How do you hold on to a surface where oily side chains sit right beside charges and exposed backbone? That is the problem posed by this site on ThiS, a thiamine biosynthesis protein from Capnocytophaga. A binder has to cover the hydrophobic part while compensating any polar group it takes away from water.

Here is the target: MEITINNQSVHFEKQPLLEELVLSFTSGKINGIAVALNGKVIAKEQWTATLVNTSDNVLIITATQGG

And here is our starting binder, a 126-residue nanobody: QVQLQESGGGLVQAGGSLRLSCAASGSNLSFFPMGWYRQAPGKEREFVAGIARDGAAEYADSVKGRFTISRDNAKNTVYLQMNSLKPEDTAVYYCAVLRLSYRGGRYIPRDDPYYWGQGTQVTVSS

Structure prediction before any mutation:
């Protein structure tokens, strides 16, 4: 399945939970992170219960955005 | 289909060095944390080293200071530099594409990774 994460397509052999995407992207540094799935903000408490499907769009934003 | 192919194993005398490679094909793995595991005969597979997307590395206590994990995302490849090898390092070494979970206030690899490699034998003679 293909999932878009911060505008990049990523291939997954197994359906991921939102939590594992966020942990992979942030290398475990989740403080100050906001996450949107298909334009809807998902609270941190719900990441472990949110499955991500093929063609979903995940946006991961840090409080200190920049290079 | 994603495939992981380890190479660089072999027979080496104690105190020697080997460099393992894990080349991925079929998909770009730069998003994923990667890891090395090993399994000695009659023992369970154990974590050796892991490397995060941002390059941060973790090591099992038994290999700290002797082994170095690195990655080259342009080549879709992960490496394990093994120095000061000991007979107890003898095992089949596997690379894996990791899945992370949050547990007990920290993140850890799950026991069902996305992919395992085929393994490469490392034998360290005394």
């Amino acid at each position: 399945m293909e999932i878009t994460i911060n505008n990049q397509s990523v291939h997954f052999e197994k359906q991921p939970l939102l939590e594992e995407l966020v942990l992979s992207f942030t290398s475990g540094k989740i403080n100050g992170i906001a996450v949107a799935l298909n334009g809807k903000v998902i609270a941190k408490e719900q990441w472990t219960a949110t499955l991500v499907n093929t063609s979903d769009n995940v946006l991961i934003i840090t409080a200190t955005q920049g290079g | 289909q994603v495939q992981l192919q380890e190479s660089g194993g072999g027979l080496v005398q104690a105190g020697g060095s080997l460099r393992l490679s894990c080349a991925a094909s079929g998909s770009n793995l730069s998003f994923f944390p990667m890891g090395w595991y090993r399994q000695a005969p009659g023992k369970e597979r154990e974590f050796v080293a892991g490397i995060a997307r941002d390059g941060a590395a973790e090591y099992a206590d038994s290999v700290k200071g002797r082994f170095t994990i690195s990655r080259d995302n342009a080549k879709n490849t992960v490496y394990l530099q093994m120095n000061s090898l000991k007979p107890e390092d003898t095992a089949v070494y596997y690379c894996a594409v990791l899945r992370l979970s949050y547990r007990g206030g920290r993140y850890i690899p799950r026991d069902d990774p996305y992919y395992w490699g085929q393994g490469t034998q490392v034998t360290v003679s005394s």

Nothing here has been tested at the bench; the structures and the effects on binding are all computed. Numbering is sequential along each chain, without an antibody scheme.

At the outset, the binder's CDR1 lies on a hydrophobic patch between the target's strands and helix. CDR2 meets the end of that helix, and CDR3 reaches from the helix to the loop carrying target E13 and K14. Each step makes one or more mutations in the best binder so far, which we call the incumbent.

## Step 1: D112S

We begin in CDR3 with D112S, at an aspartate that only grazes target K14. Following this mutation, predicted binding is reduced, and we keep the starting design. The variant cannot be placed reliably on the target, but one possibility is that the negative charge helps near a lysine even with little direct contact.

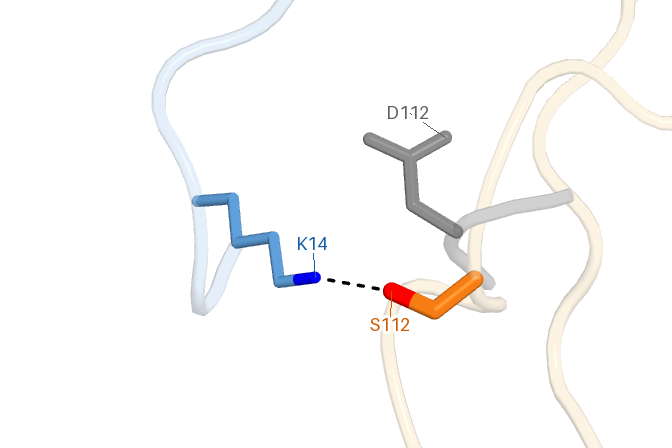
D112S beside target K14, with the old side chain in gray, the new in orange and the target in blue. Here and below, any dashes link polar atoms that lie close in one sampled model; some don't hold up in repeat predictions, and the text doesn't count them.

## Step 2: S101Y

S101Y puts a large aromatic ring on a CDR3 position that brushes target E19 and L23. Predicted affinity is severely compromised, so the serine stays. No dependable binding geometry emerges; perhaps the loop has no room for a tyrosine here.

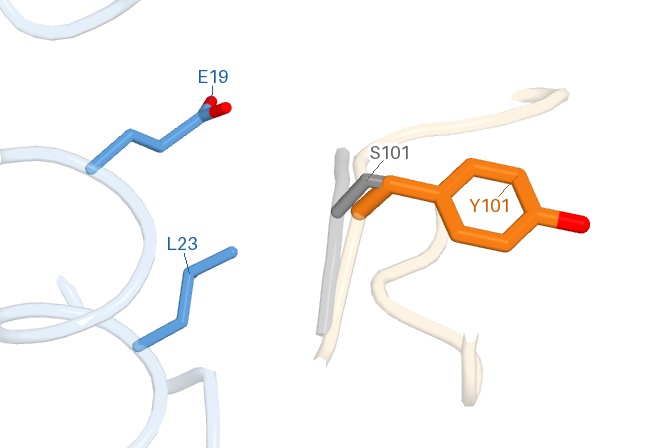
S101Y with target E19 and L23.

## Step 3: Y102F/Y107T

Next comes a CDR3 pair, Y102F/Y107T. Binder Y102 just reaches target E19 and L23, while Y107 rests on target L23, S27 and G28. Together, the mutations sharply decrease the binder's modelled affinity and are discarded. The variant's placement is uncertain. Losing a packed ring seems more drastic than losing a hydroxyl, but this step cannot separate the two.

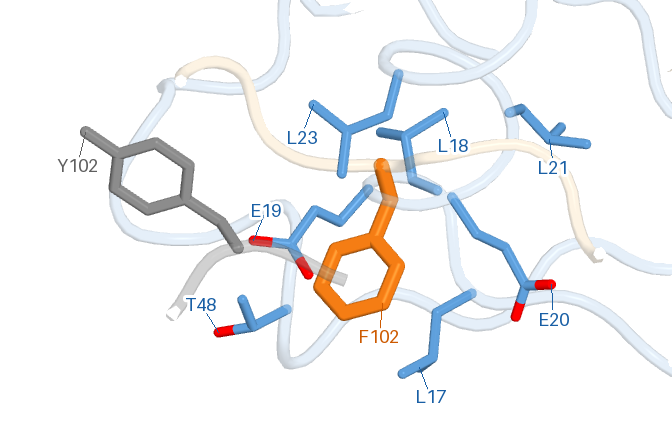
Y102F, overlaid on the earlier design's pose, near target residues including E19, E20 and L23.

## Step 4: Y107K

Now Y107K changes only the ring that covers target L23, S27 and G28. Following this mutation, computed binding is greatly reduced, and the incumbent stands. We get no trustworthy complex to inspect. A flexible, charged lysine is probably a poor substitute for a flat ring against leucine, and a need for that ring would also fit the threonine variant.

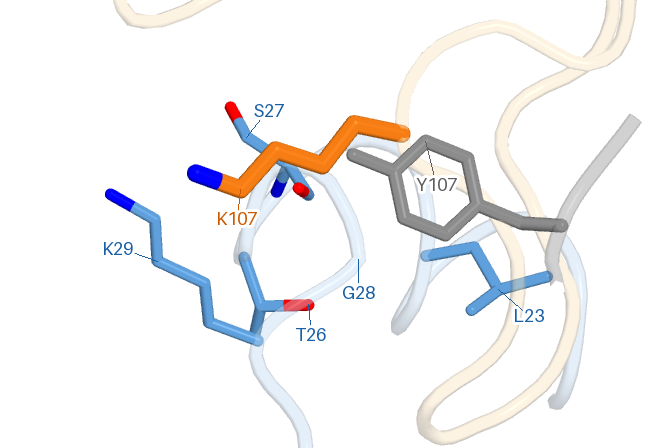
Y107K, overlaid on the earlier design's pose, with target L23 and T26 through K29.

## Step 5: R53K/Y102G

R53K/Y102G alters two loops. In CDR2, R53 lies against target F25 and hydrogen-bonds to its backbone; in CDR3, Y102 skims target E19 and L23. Expected affinity is badly compromised, and neither mutation is kept. The model settles on no clear arrangement. Lysine preserves the charge without the guanidinium group, and glycine may loosen the loop, so either could be responsible.

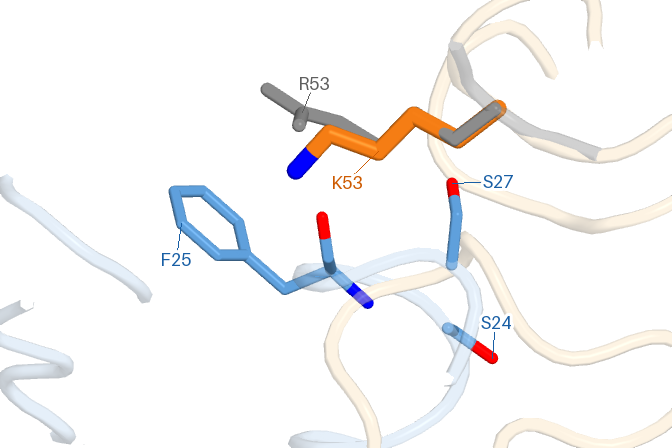
R53K, overlaid on the earlier design's pose, with target S24, F25 and S27.

## Step 6: Y114Q

Y114Q replaces a CDR3 tyrosine that touches target F12 and K14 and hydrogen-bonds to target E20. This mutation increases the binder's predicted affinity, giving us a new incumbent.

Glutamine keeps the contacts with F12 and K14, but trades the E20 bond for hydrogen bonds to the backbone of target E13 and K14. Next door, binder Y115 gains a hydrogen bond to target H11. An amide can both donate and accept, which likely suits this exposed main chain.

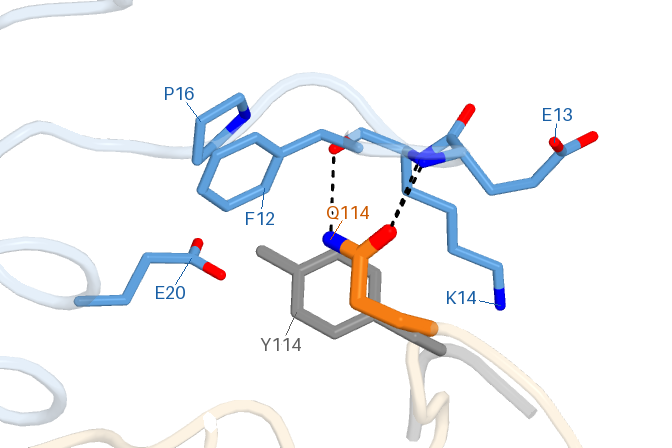
Y114Q among target F12, E13, K14, P16 and E20.

## Step 7: R53I/D54N

With Q114 in place, we try R53I/D54N in CDR2. Binder R53 engages target F25, D54 forms a salt bridge with target K29, and both hydrogen-bond through their backbones to target S27. Following these mutations, modelled binding is much reduced, so we drop them. There is no reliable structure to read. The pair removes both the guanidinium and the charge facing K29, and either loss could matter.

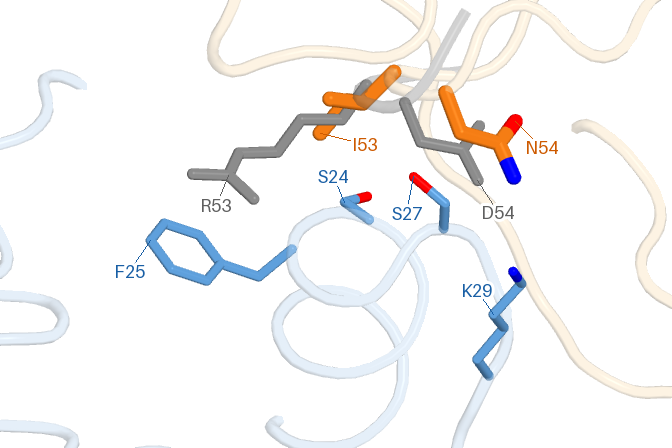
R53I/D54N with target S24, F25, S27 and K29.

## Step 8: Y115W

Back in CDR3, Y115W enlarges a residue that hydrogen-bonds to target H11 and leans on target E13. Predicted affinity is improved, and W115 joins Q114 in the incumbent.

The hydrogen bond goes, but the indole spreads across target H11, F12 and E13. That broader cover of the strand's end plausibly outweighs both the missing bond and a lost contact between binder Y107 and target S27.

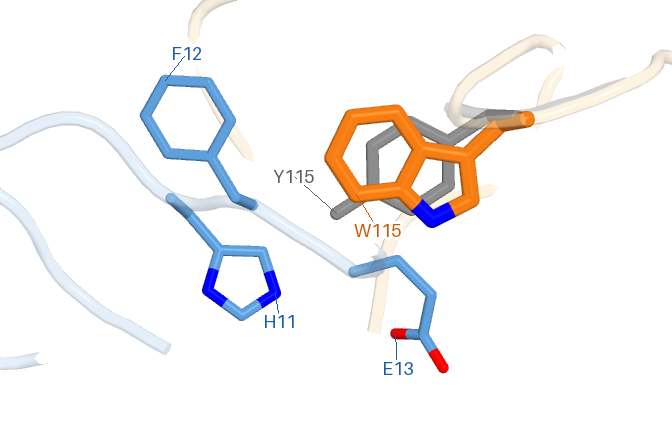
Y115W against target H11, F12 and E13.

## Step 9: A52L/P109I

A52L/P109I changes a CDR2 alanine that touches target S27 and a CDR3 proline with no lasting target contact. The pair increases the binder's computed affinity, and both are carried forward.

L52 still meets S27, and I109 still has no steady partner. The gains appear elsewhere: binder Y102 settles onto target E19, and the backbone of binder D112 hydrogen-bonds to target K14. CDR3 may be seated differently, but we cannot credit either mutation alone.

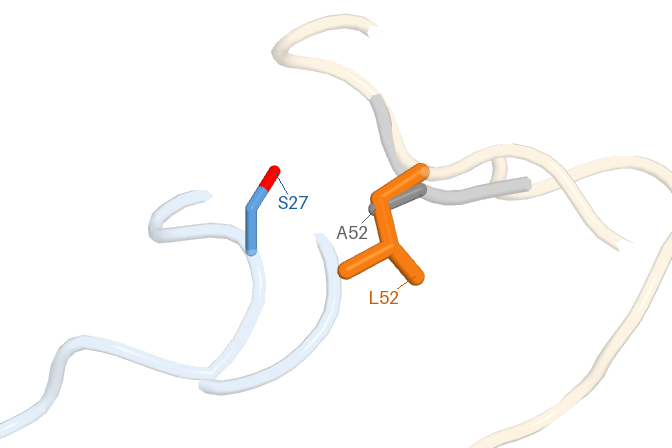
A52L beside target S27.

## Step 10: R53L

R53L changes just the arginine that lies on target F25 and bonds to its backbone. Following this mutation, predicted binding is greatly reduced, and arginine stays.

Leucine touches target S24 and F25 and keeps its own backbone bond to target S27, but cannot hydrogen-bond through its side chain. Meanwhile, binder F31 leaves target I5, F12 and L21 and picks up Q8. The arginine's bond may therefore help keep CDR1 seated.

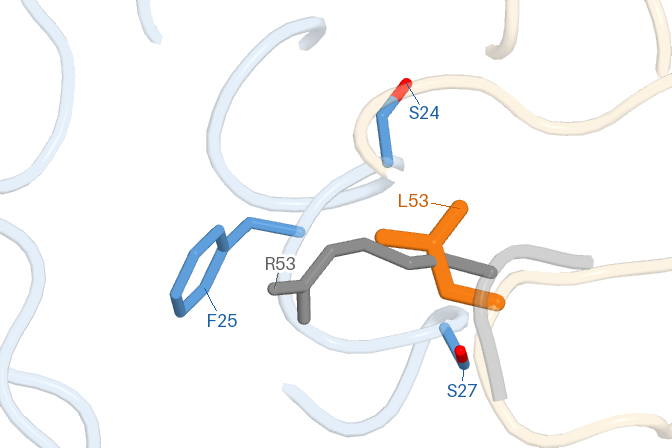
R53L with target S24, F25 and S27.

## Step 11: P33H/Y102K

Now consider P33H/Y102K. In CDR1, P33 sits on target S24. Binder Y102 by now rests against target E19, L23 and I30, with a backbone hydrogen bond to E19. Modelled affinity is heavily compromised, and the incumbent is unchanged. With no credible placement, we can only suspect crowding by histidine, loss of aromatic packing, or both.

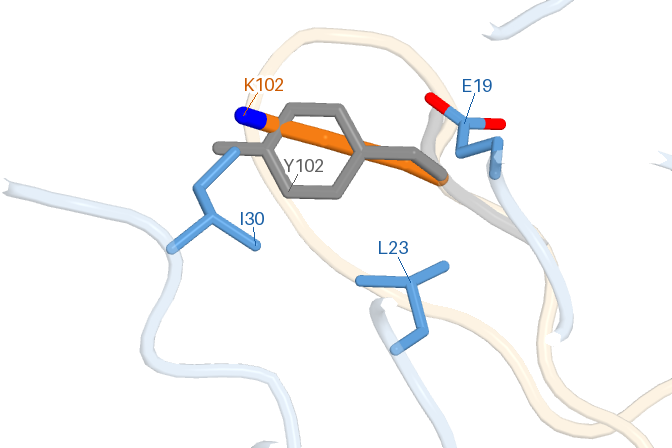
Y102K with target E19, L23 and I30.

## Step 12: P113R

P113R replaces a CDR3 proline whose backbone hydrogen-bonds to target K14. The mutation steeply decreases the binder's expected affinity and is set aside.

That bond survives, but its surroundings suffer. Binder D112 loses its bond to K14, Q114 no longer packs against that lysine, and R99 loses its packing against target E20. Proline probably holds the loop in shape, and another positive charge near K14 may add to the cost.

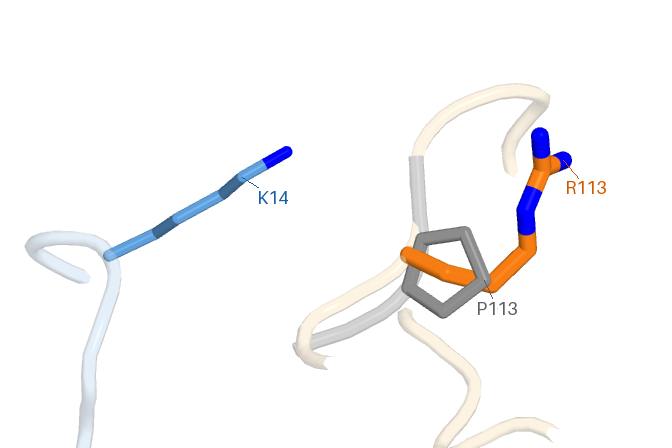
P113R beside target K14.

## Step 13: F31L

F31L swaps one hydrophobic side chain for another in CDR1, where phenylalanine nestles among target I5, V10, F12, L21, S24 and F25. Following this mutation, computed binding is far weaker, so we retain F31.

Leucine reaches only V10, and binder D54 also loses a hydrogen bond to target S27. Being oily is apparently not enough: this pocket seems to need the ring's size and shape.

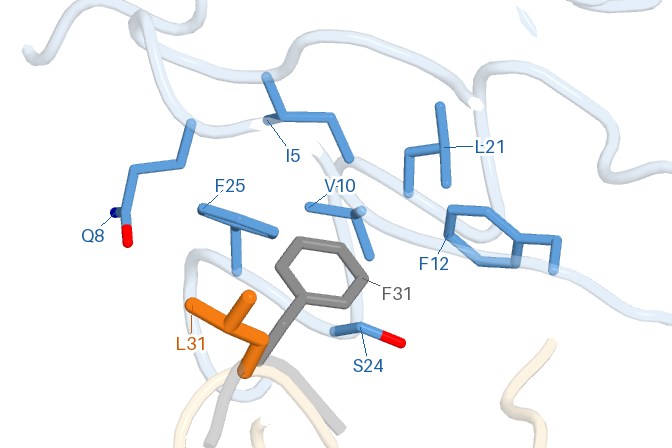
F31L among target I5, Q8, V10, F12, L21, S24 and F25.

## Step 14: P113S

P113S returns to the proline whose backbone bonds to target K14, this time with a small, neutral residue. Predicted affinity is compromised, though less than with arginine, and proline remains.

Serine keeps the bond, yet binder D112 again loses its bond to K14, and R99 its packing on target E20. Shared losses from such different replacements suggest that proline's rigidity is what counts.

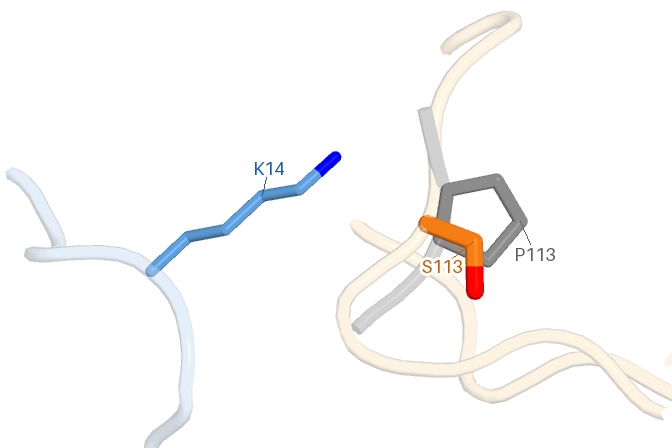
P113S beside target K14.

## Step 15: Q114D

Q114D shortens and charges the residue that touches target F12 and K14 and bonds to the backbone of E13 and K14. This mutation greatly decreases the binder's modelled affinity, so glutamine stays.

Aspartate makes only a bond from its own backbone to K14. Binder R99 loses packing against target K14 and E20, and new contacts from binder V2 to target E13 do not compensate. Aspartate likely lacks both the reach and the side-chain donor needed here.

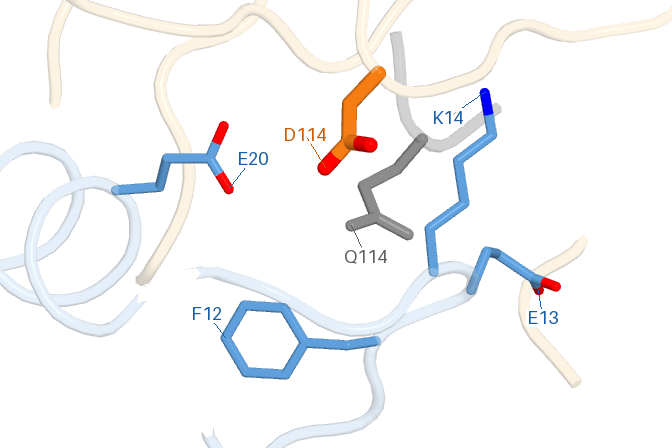
Q114D with target F12, E13, K14 and E20.

## Step 16: F31S/L52H

F31S/L52H changes the ring in the target's hydrophobic pocket and the leucine beside target S27. Following these mutations, predicted binding is drastically reduced, and we keep neither. The complex is too uncertain to interpret. Given F31L, an emptied pocket is a reasonable suspect, although the histidine may contribute.

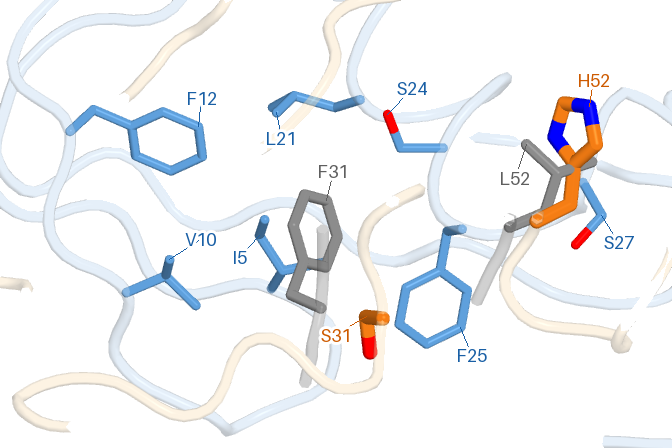
F31S/L52H with target I5, V10, F12, L21, S24, F25 and S27.

## Step 17: R53T

R53T puts a short polar residue where arginine engages target F25 and, through its backbone, S27. Computed affinity is severely compromised, and the incumbent holds.

Threonine hydrogen-bonds to target S27 and the backbone of S24, but leaves F25 untouched, while binder D54 loses a bond to S27. Nearby hydrogen bonds apparently cannot replace arginine's reach to F25.

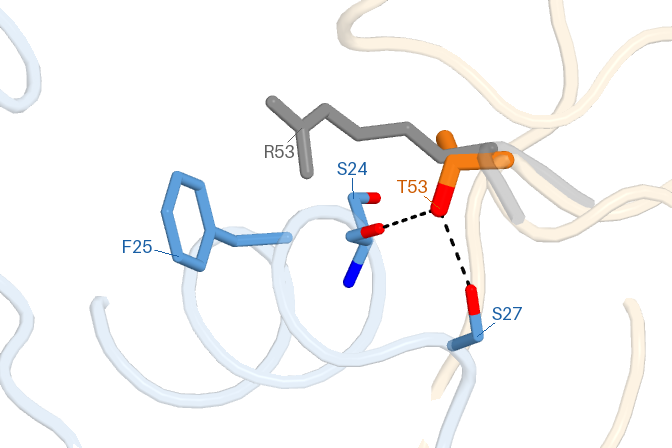
R53T with target S24, F25 and S27.

## What this target wants

The best design carries A52L/P109I/Y114Q/Y115W. It is predicted to bind far better than the start, and its interface is modelled with confidence.

Here is its sequence: QVQLQESGGGLVQAGGSLRLSCAASGSNLSFFPMGWYRQAPGKEREFVAGILRDGAAEYADSVKGRFTISRDNAKNTVYLQMNSLKPEDTAVYYCAVLRLSYRGGRYIIRDDPQWWGQGTQVTVSS

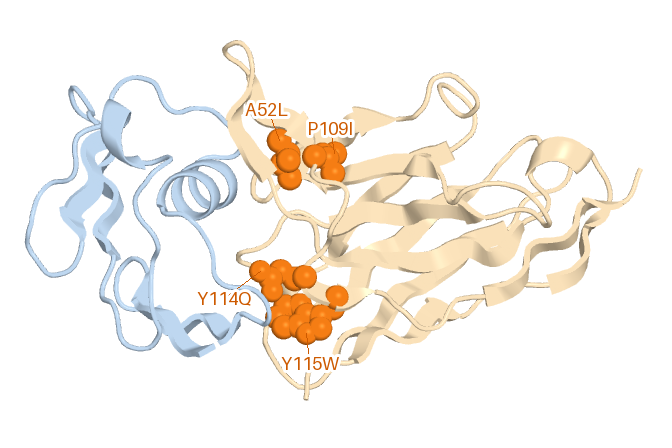
The whole final complex, with the target pale blue, the binder pale orange and the side chains that differ from the start as orange spheres.

So what should we take away? At the hydrophobic pocket, the predictions favor phenylalanine at binder position 31, flanked by F32 and P33. At the end of the helix they favor arginine at 53, which both covers target F25 and bonds to its backbone. Beside it, binder D54 pairs with target K29, though its contribution is never isolated.

Along the target's stretch from H11 to K14, they favor a rigid proline at binder position 113, a glutamine at 114 to bond to the main chain, and a broad tryptophan at 115, with aspartate retained at 112. Over target L23, they favor keeping binder Y107 and a small residue at 101. The case for Y102, L52 and I109 rests only on paired mutations.

The predictions argue against shrinking binder F31, replacing R53, adding bulk at 101, or putting lysine at 107, arginine at 113 or aspartate at 114. The binder they favor meets this target's oily surfaces with rings and its exposed backbone with polar side chains long enough to reach it.